The target is the bacterial ribonuclease VapC.

Target sequence: MIVADSNLIAYLLIPGDKSALADEVLLKDADWAVPLICRSEIRNILTLYMRHEGMSLAQARRTMEQAEVLWSSREFAVPSNDVLELTFHHNITAYDGEFVVLAKQLGVPFVTFDKPVRKAFPTLAITAEVFLNP

Starting nanobody, numbered sequentially along the chain: DVQLQASGGGSVQAGGSLRLSCVASQNISRFNFMGWYRQVPGSQRERVALIGDELIIYAGSVEGRFTISRDNAKNSIYLQMNNLKPEDSAVYYCRAMSGESYWGQGTQVTVSS

Predicted starting complex, target first:
């Protein structure tokens, strides 16, 4: 099991340069967990695709359904106090803090491209490339 | 060792249909994902379709025309390819994944105008 960041999920579901990398992560570990904030982040990504990349509403709806199937029963709330304690001690956003707190709770890697998060949590937060080639 | 046997390729006119089959030498329930990829000479392999237990993903260029399916009893996956276009011409490969990646031998699909 991994905690997946929203960009990794977008790479998997929206064809592009990093789709092959996202495929390799999924094929190595098919159990992707996400915090509740991920749902809102995917909606925002799809909104930007509709506004700027010519994605139709029908395509956005289908992609959102695929994302919801991907994490299925692995969408979790995290305690607000844990997120606040994390961001009090580390210079990361509360949004990223939700992903980090979830990864700590589940005892699994956080697969992310975010440099500030990986710097703050170098053992827990790793790139897709590091996950594939430990 | 896992062996994958892809078949069902051939020549068809535009608008036609083909059904590809991929038979595994082992029980396919052991694989988290299986899929179809295609390659035109001089290009990288591209994902056409991916199937897991609950997740199915299609390339945008084939959405609505191709259908991937899985039959655990026959250790097989299938690709039903409808309304074929000349740009669908490629060598099609099946893939299976469970920690490691296994590739079948290709089957040629040729779509003429």
């Amino acid at each position: 099991m991994i905690v997946a960041d929203s960009n990794l999920i977008a790479y998997l579901l929206i064809p592009g340069d990093k789709s092959a990398l996202a495929d390799e992560v999924l094929l190595k570990d098919a159990d992707w967990a996400v915090p509740l904030i991920c749902r809102s982040e995917i909606r925002n990504i799809l909104t930007l695709y509709m506004r700027h990349e010519g994605m139709s509403l029908a395509q956005a709806r289908r992609t959102m359904e695929q994302a919801e199937v991907l994490w299925s029963s692995r969408e979790f709330a995290v305690p607000s106090n844990d997120v606040l304690e994390l961001t009090f001690h580390h210079n990361i956003t509360a949004y990223d803090g939700e992903f980090v707190v979830l990864a700590k709770q589940l005892g699994v890697p956080f697969v992310t491209f975010d440099k500030p998060v990986r710097k703050a949590f170098p053992t827990l937060a790793i790139t897709a490339e590091v996950f594939l080639n430990p | 060792d896992v062996q994958l046997q892809a078949s069902g390729g051939g020549s068809v006119q535009a608008g036609g249909s083909l059904r590809l089959s991929c038979v595994a030498s082992q029980n396919i329930s052991r694989f988290n994902f299986m899929g179809w990829y295609r390659q035109v000479p001089g290009s990288q392999r591209e994902r056409v379709a991916l199937i897991g237990d609950e997740l199915i993903i299609y390339a945008g260029s084939v959405e609505g025309r191709f259908t991937i399916s899985r039959d655990n009893a026959k250790n097989s996956i299938y690709l039903q390819m409808n309304n074929l276009k000349p740009e669908d011409s490629a060598v099609y490969y099946c893939r299976a994944m469970s920690g490691e990646s296994y590739w079948g031998q290709g089957t040629q699909v040729t779509v003429s105008s």

Every structure and every effect of an edit described here is a computed prediction, and none has been measured.

## Design 1: M97F and E100R

Predicted affinity for M97F with E100R is essentially unaltered. In the binder's CDR3, M97 rests against target L27, and the larger, aromatic F97 does the same. Position 100 has no persistent contact with the target as either glutamate or arginine, which may explain why reversing its charge is tolerated. The starting nanobody remains the incumbent, the best design so far.

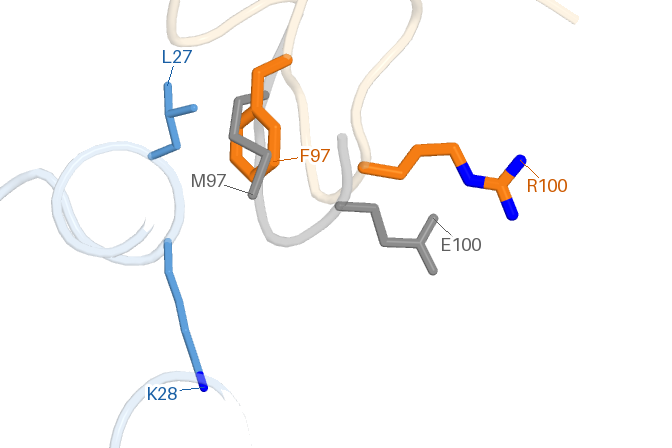
M97F and E100R near target L27 and K28, with old side chains in gray, new ones in orange and target residues in blue. Throughout, dashed lines are the polar contacts of just the one model drawn; the description keeps to bonds found in a majority of the models.

## Design 2: L55M

With L55M, the binder is predicted to underperform the incumbent. L55 in CDR2 makes a nonpolar contact with V69 on a target helix. Methionine is also hydrophobic, though longer and more flexible, yet this variant cannot be placed on the target with confidence. The contacts do not explain why so mild a substitution matters here, and leucine stays.

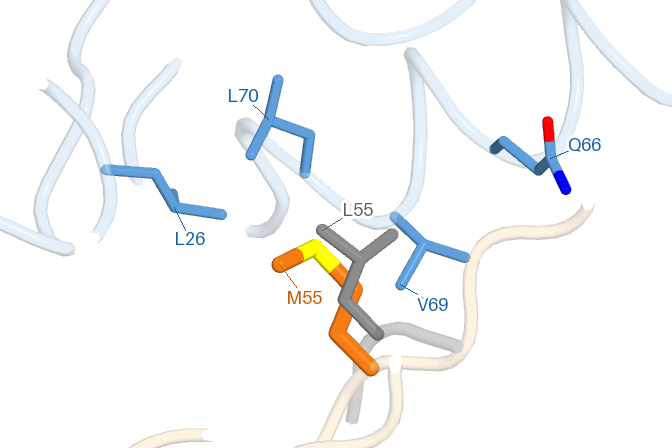
L55M beside target L26, Q66, V69 and L70.

## Design 3: I57R

The I57R variant is expected to bind more weakly than the incumbent. I57, also in CDR2, lies against target L12 and L13, a natural pairing of branched hydrocarbon side chains. With arginine, no reliable binding arrangement emerges. A likely reason is that a long, charged side chain cannot reproduce the close fit of isoleucine against these leucines. The edit is dropped.

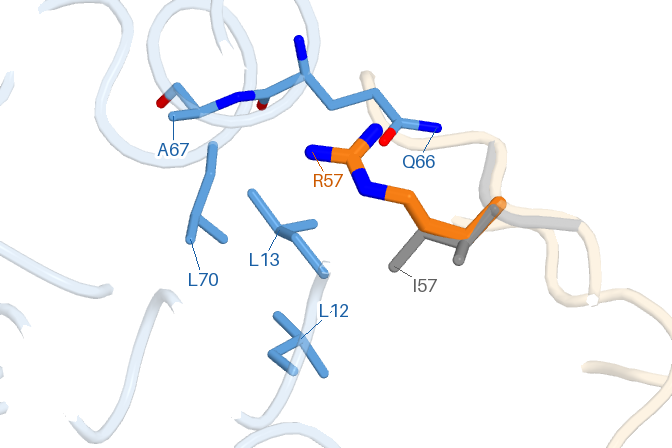
I57R, with the variant laid onto the earlier design's pose, near target L12, L13, Q66, A67 and L70.

## Design 4: E54V

E54V weakens predicted affinity for the target. E54 in CDR2 only grazes target V69 and S72. Valine might seem a good neighbor for V69, but the variant's position on the target becomes uncertain. So slight a contact does not account for the loss; perhaps the beta-branched valine changes the preferred shape of the loop. Glutamate is retained.

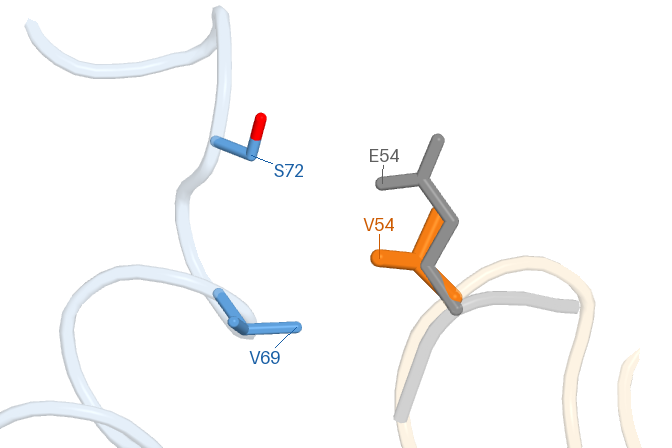
E54V next to target V69 and S72.

## Design 5: F33M

Predicted affinity for F33M is compromised. The ring of F33 in CDR1 covers a nonpolar patch formed by target L26, L27 and A30, where a helix gives way to a loop. Methionine keeps the hydrophobic character but lacks the broad, rigid face of the ring, and the modelled complex is no longer well defined. This suggests that the patch needs a particular shape as well as a nonpolar partner. F33 stays.

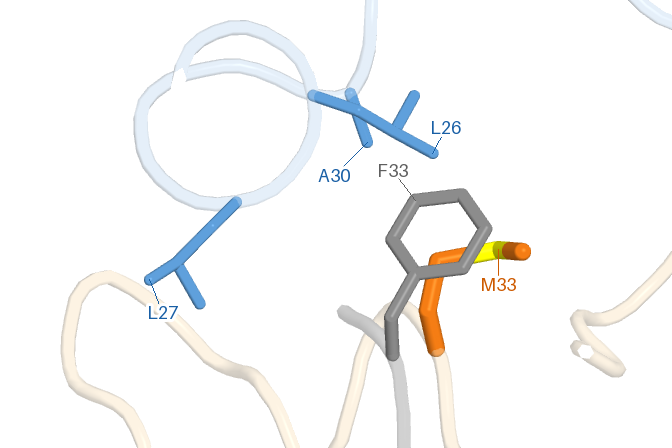
F33M at the patch formed by target L26, L27 and A30.

## Design 6: F33K

Carrying F33K, the binder again falls short of the incumbent in the prediction. Lysine removes the same ring from target L26, L27 and A30, and brings a charge to a surface that cannot compensate it. No dependable pose is found. Since uncharged methionine also fares worse, loss of the ring is the simpler explanation, with charge a possible added cost. The incumbent is unchanged.

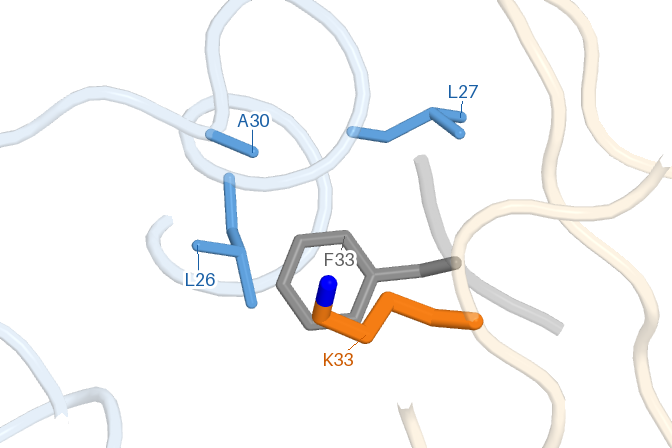
F33K facing target L26, L27 and A30.

## Design 7: R95K

Modelled binding of the R95K variant is weaker than that of the incumbent. R95 in CDR3 forms a salt bridge with target E24 and also leans on target L27. Lysine preserves the positive charge, but the binder no longer settles into a convincing position. Arginine reaches farther and ends in a flat group that can donate several hydrogen bonds, so this site probably depends on geometry as well as charge. R95 is kept.

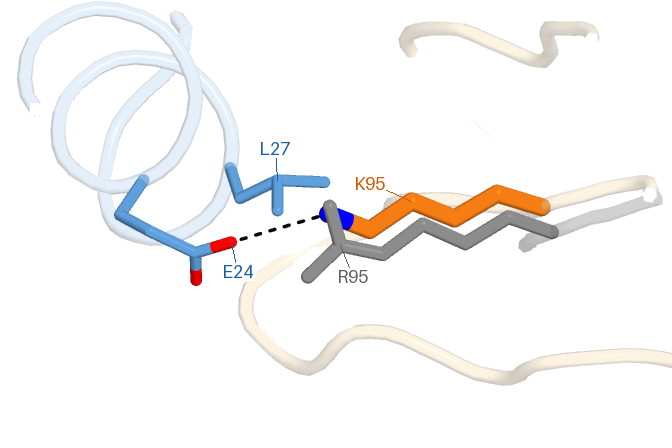
R95K with target E24 and L27.

## Design 8: N32K

N32K improves predicted affinity for the target. N32 in CDR1 touches target A30. K32 preserves that contact and adds a salt bridge to target D31, on the adjoining strand. Lysine suits this spot because its hydrocarbon stem can lie along the alanine while its charged tip reaches the aspartate. The new ion pair is the likely source of the gain, and this design becomes the incumbent.

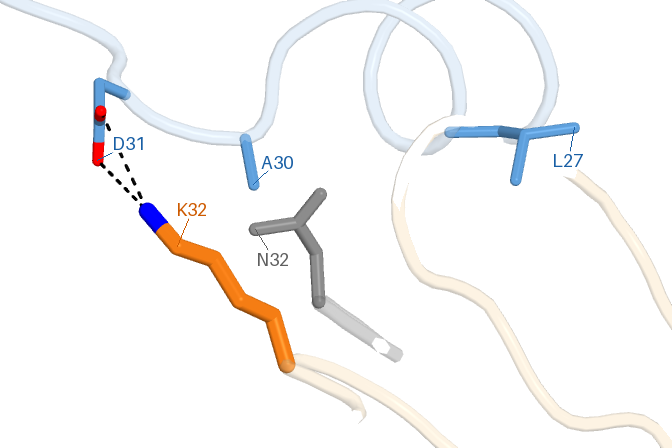
N32K near target L27, A30 and D31.

## Design 9: F33L

Predicted affinity for F33L is severely compromised. In the incumbent, F33 sits against target L26 and A30. Leucine is hydrophobic but smaller and not planar, and with it the complex cannot be modelled with confidence. Methionine, lysine and leucine have now all fared worse at this position, which points to the size and flatness of the aromatic ring as the features that matter. The edit is discarded.

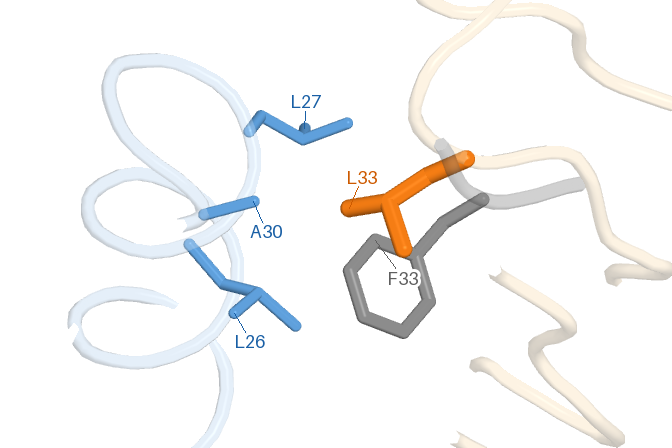
F33L beside target L26, L27 and A30.

## Design 10: R30S

With R30S, the binder is predicted to perform much like the incumbent. Neither arginine nor serine at this CDR1 position holds a contact with the target, so no direct interaction is given up. Elsewhere, binder L55 gains a contact with target L70, without a clear benefit overall. The edit is not carried forward.

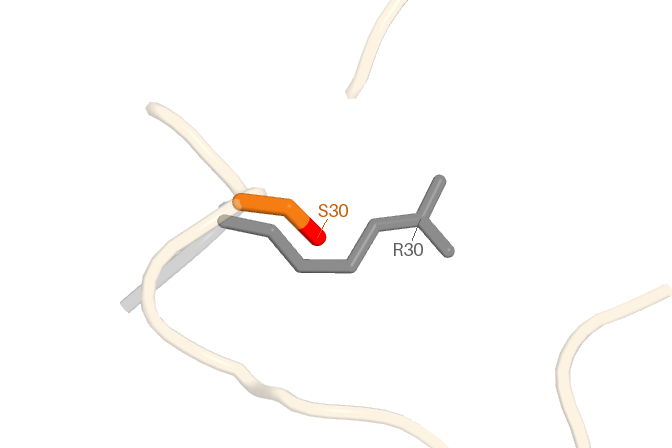
R30S, with no target residue close enough to be drawn.

## Design 11: I56Q

The I56Q variant is expected to bind more strongly than the incumbent. Position 56 in CDR2 hydrogen bonds to target Q66 through its backbone, both before and after the edit, so the contacts do not explain the gain. One possibility is that a polar side chain is more comfortable than isoleucine at a position that engages the target through its main chain. The new incumbent carries N32K and I56Q.

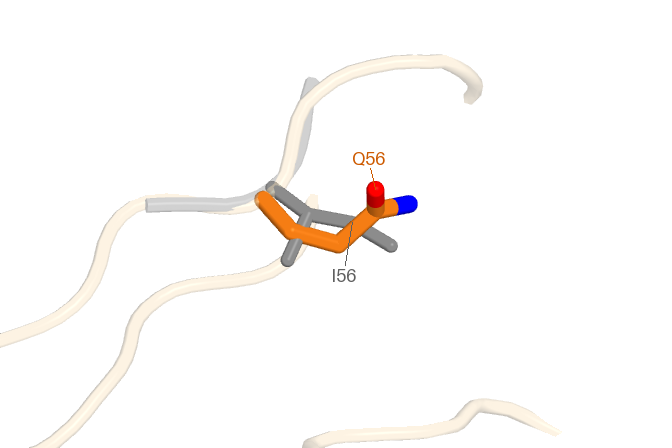
I56Q, with no target residue near enough to appear.

## Design 12: L55M

L55M, made on the new incumbent, leaves predicted affinity about as it is. L55 now lies against target Q66 and L70, and M55 keeps those contacts while also reaching V69. In CDR3, binder R95 gains a contact with target L27 and binder S101 loses its own.

The same edit was unfavorable in design 2, before N32K and I56Q were present. Its effect thus appears to depend on the rest of the binder, although methionine offers no advantage in either setting. Leucine stays.

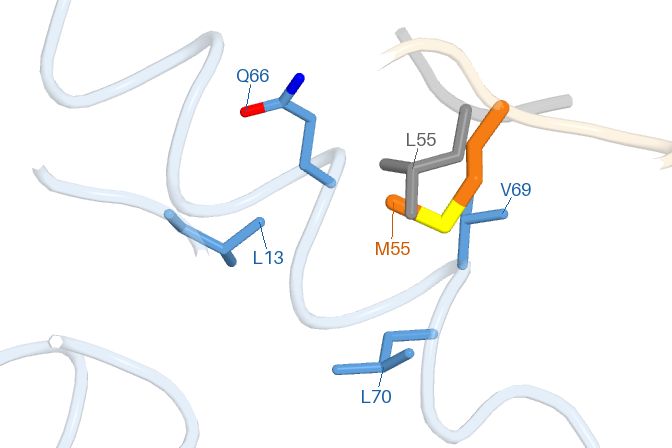
L55M among target L13, Q66, V69 and L70.

## Design 13: S98A and S101G

Predicted affinity for S98A with S101G is improved. In the incumbent's CDR3, S98 brushes target L27 and S101 rests against it. Neither A98 nor G101 keeps a regular contact with the target, but elsewhere binder L50 comes against target D23 and binder M97 against target K28.

Both edits remove a hydroxyl group, and glycine also allows more backbone conformations, so the loop may be freer to settle against the target helix. Because the edits come together, neither can be credited alone. Both join N32K and I56Q in the incumbent.

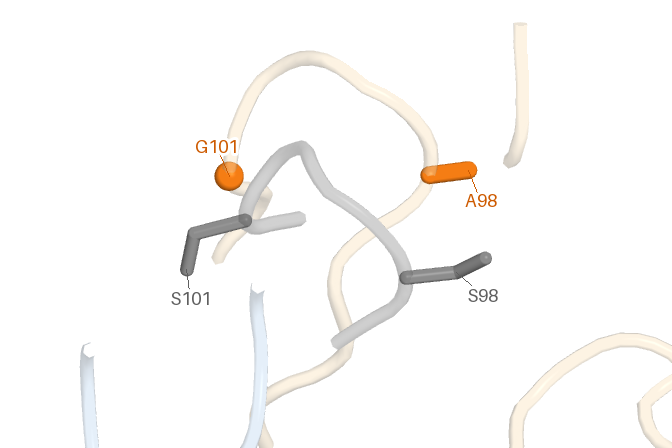
S98A and S101G, with the old binder laid onto the new pose and no target residue close enough to be drawn.

## Design 14: L50N

With L50N, the binder is predicted to underperform the incumbent by a wide margin. L50 in CDR2 lies against target D23, and N50 forms a hydrogen bond with that residue instead. A new hydrogen bond is not necessarily a net gain, since both partners must give up water to make it. Here it probably fails to repay that cost and the loss of leucine's nonpolar bulk. L50 is retained.

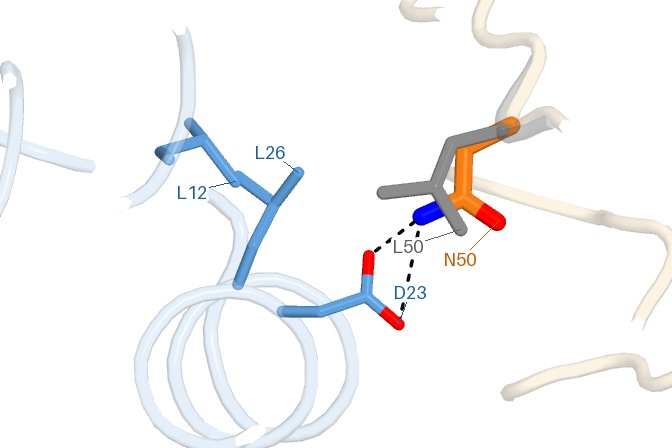
L50N near target L12, D23 and L26.

## Design 15: I57L and Y58R

Modelled binding of the variant with I57L and Y58R is far weaker than that of the incumbent. In CDR2, I57 spans target L12 and L13, whereas L57 reaches only L12. Y58 has a glancing contact with target P15, and R58 has no lasting partner on the target.

The lost L13 contact agrees with the suggestion from design 3 that isoleucine fits this site closely. However, replacing the tyrosine ring with a charged chain could also be responsible, and this design cannot separate the two effects. Neither edit is kept.

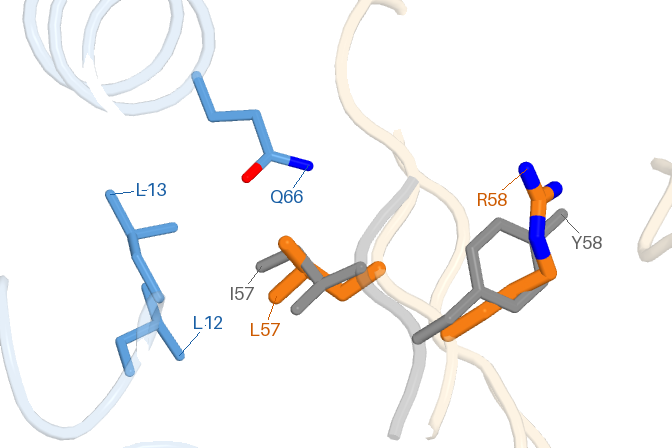
I57L and Y58R with target L12, L13 and Q66.

## Design 16: R30S

R30S, made on the current incumbent, improves predicted affinity for the target. Position 30 still has no sustained contact with the target as either residue, and the differences appear elsewhere. Binder A98 now nestles against target L27 and K28, and the backbone of binder G99 hydrogen bonds to target E24. Binder M97 gives up its contacts with L27 and K28, while framework R47 loses its close packing with target D23 but keeps the salt bridge.

The effect is presumably indirect, through the way CDR3 sits on the target helix. The same edit made little difference in design 10, so its benefit may depend on I56Q, S98A or S101G, all adopted since. R30S is carried forward.

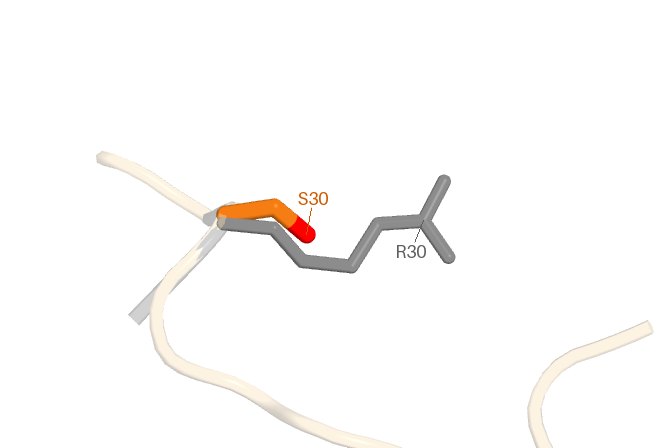
R30S, with no target residue within drawing range.

## The resulting binder

The best design overall is design 16, which combines R30S, N32K, I56Q, S98A and S101G. Its interface is modelled with confidence, and it is predicted to bind far better than the starting nanobody.

Final sequence: DVQLQASGGGSVQAGGSLRLSCVASQNISSFKFMGWYRQVPGSQRERVALIGDELQIYAGSVEGRFTISRDNAKNSIYLQMNNLKPEDSAVYYCRAMAGEGYWGQGTQVTVSS

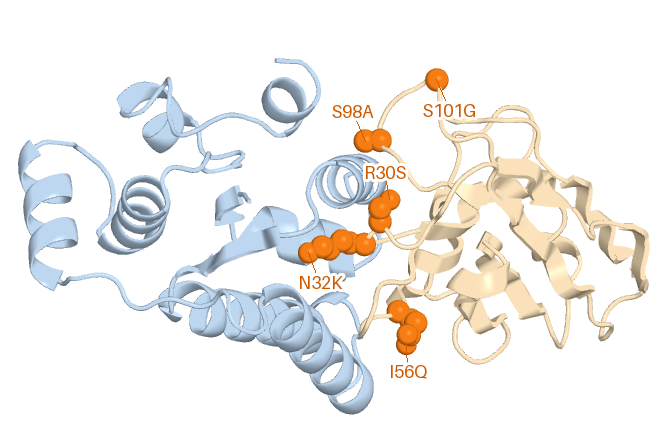
The final complex, with the target in pale blue, the binder in pale orange and side chains that differ from the start as orange spheres.

## What the target asks of a binder

The predictions favor nonpolar side chains of particular shapes on the target's hydrophobic patches: the aromatic F33 over target L26 and A30, the branched I57 against target L12 and L13, and L55 along target Q66, V69 and L70. Methionine at position 55 is at best equivalent.

Around these patches, they favor complementary charges. Binder K32 pairs with target D31, R95 with target E24, and framework residues R47 and E63 with target D23 and R62, respectively. R47 also hydrogen bonds to the backbone of target L12, and framework Y37 to target D23, though these framework positions are untested by edits. Backbone hydrogen bonds from binder Q56 to target Q66 and from binder G99 to target E24 complete the polar contacts. Small residues at binder positions 30, 98 and 101 are favored in combination, with A98 lying close against target E24, L27 and K28.

The predictions disfavor replacing the F33 ring with an aliphatic or charged chain, exchanging R95 for lysine, and placing asparagine at position 50, valine at 54 or arginine at 57. The combination of I57L and Y58R is also one to avoid. At this interface, matching a residue's charge or hydrophobicity is often not enough unless its shape is matched too.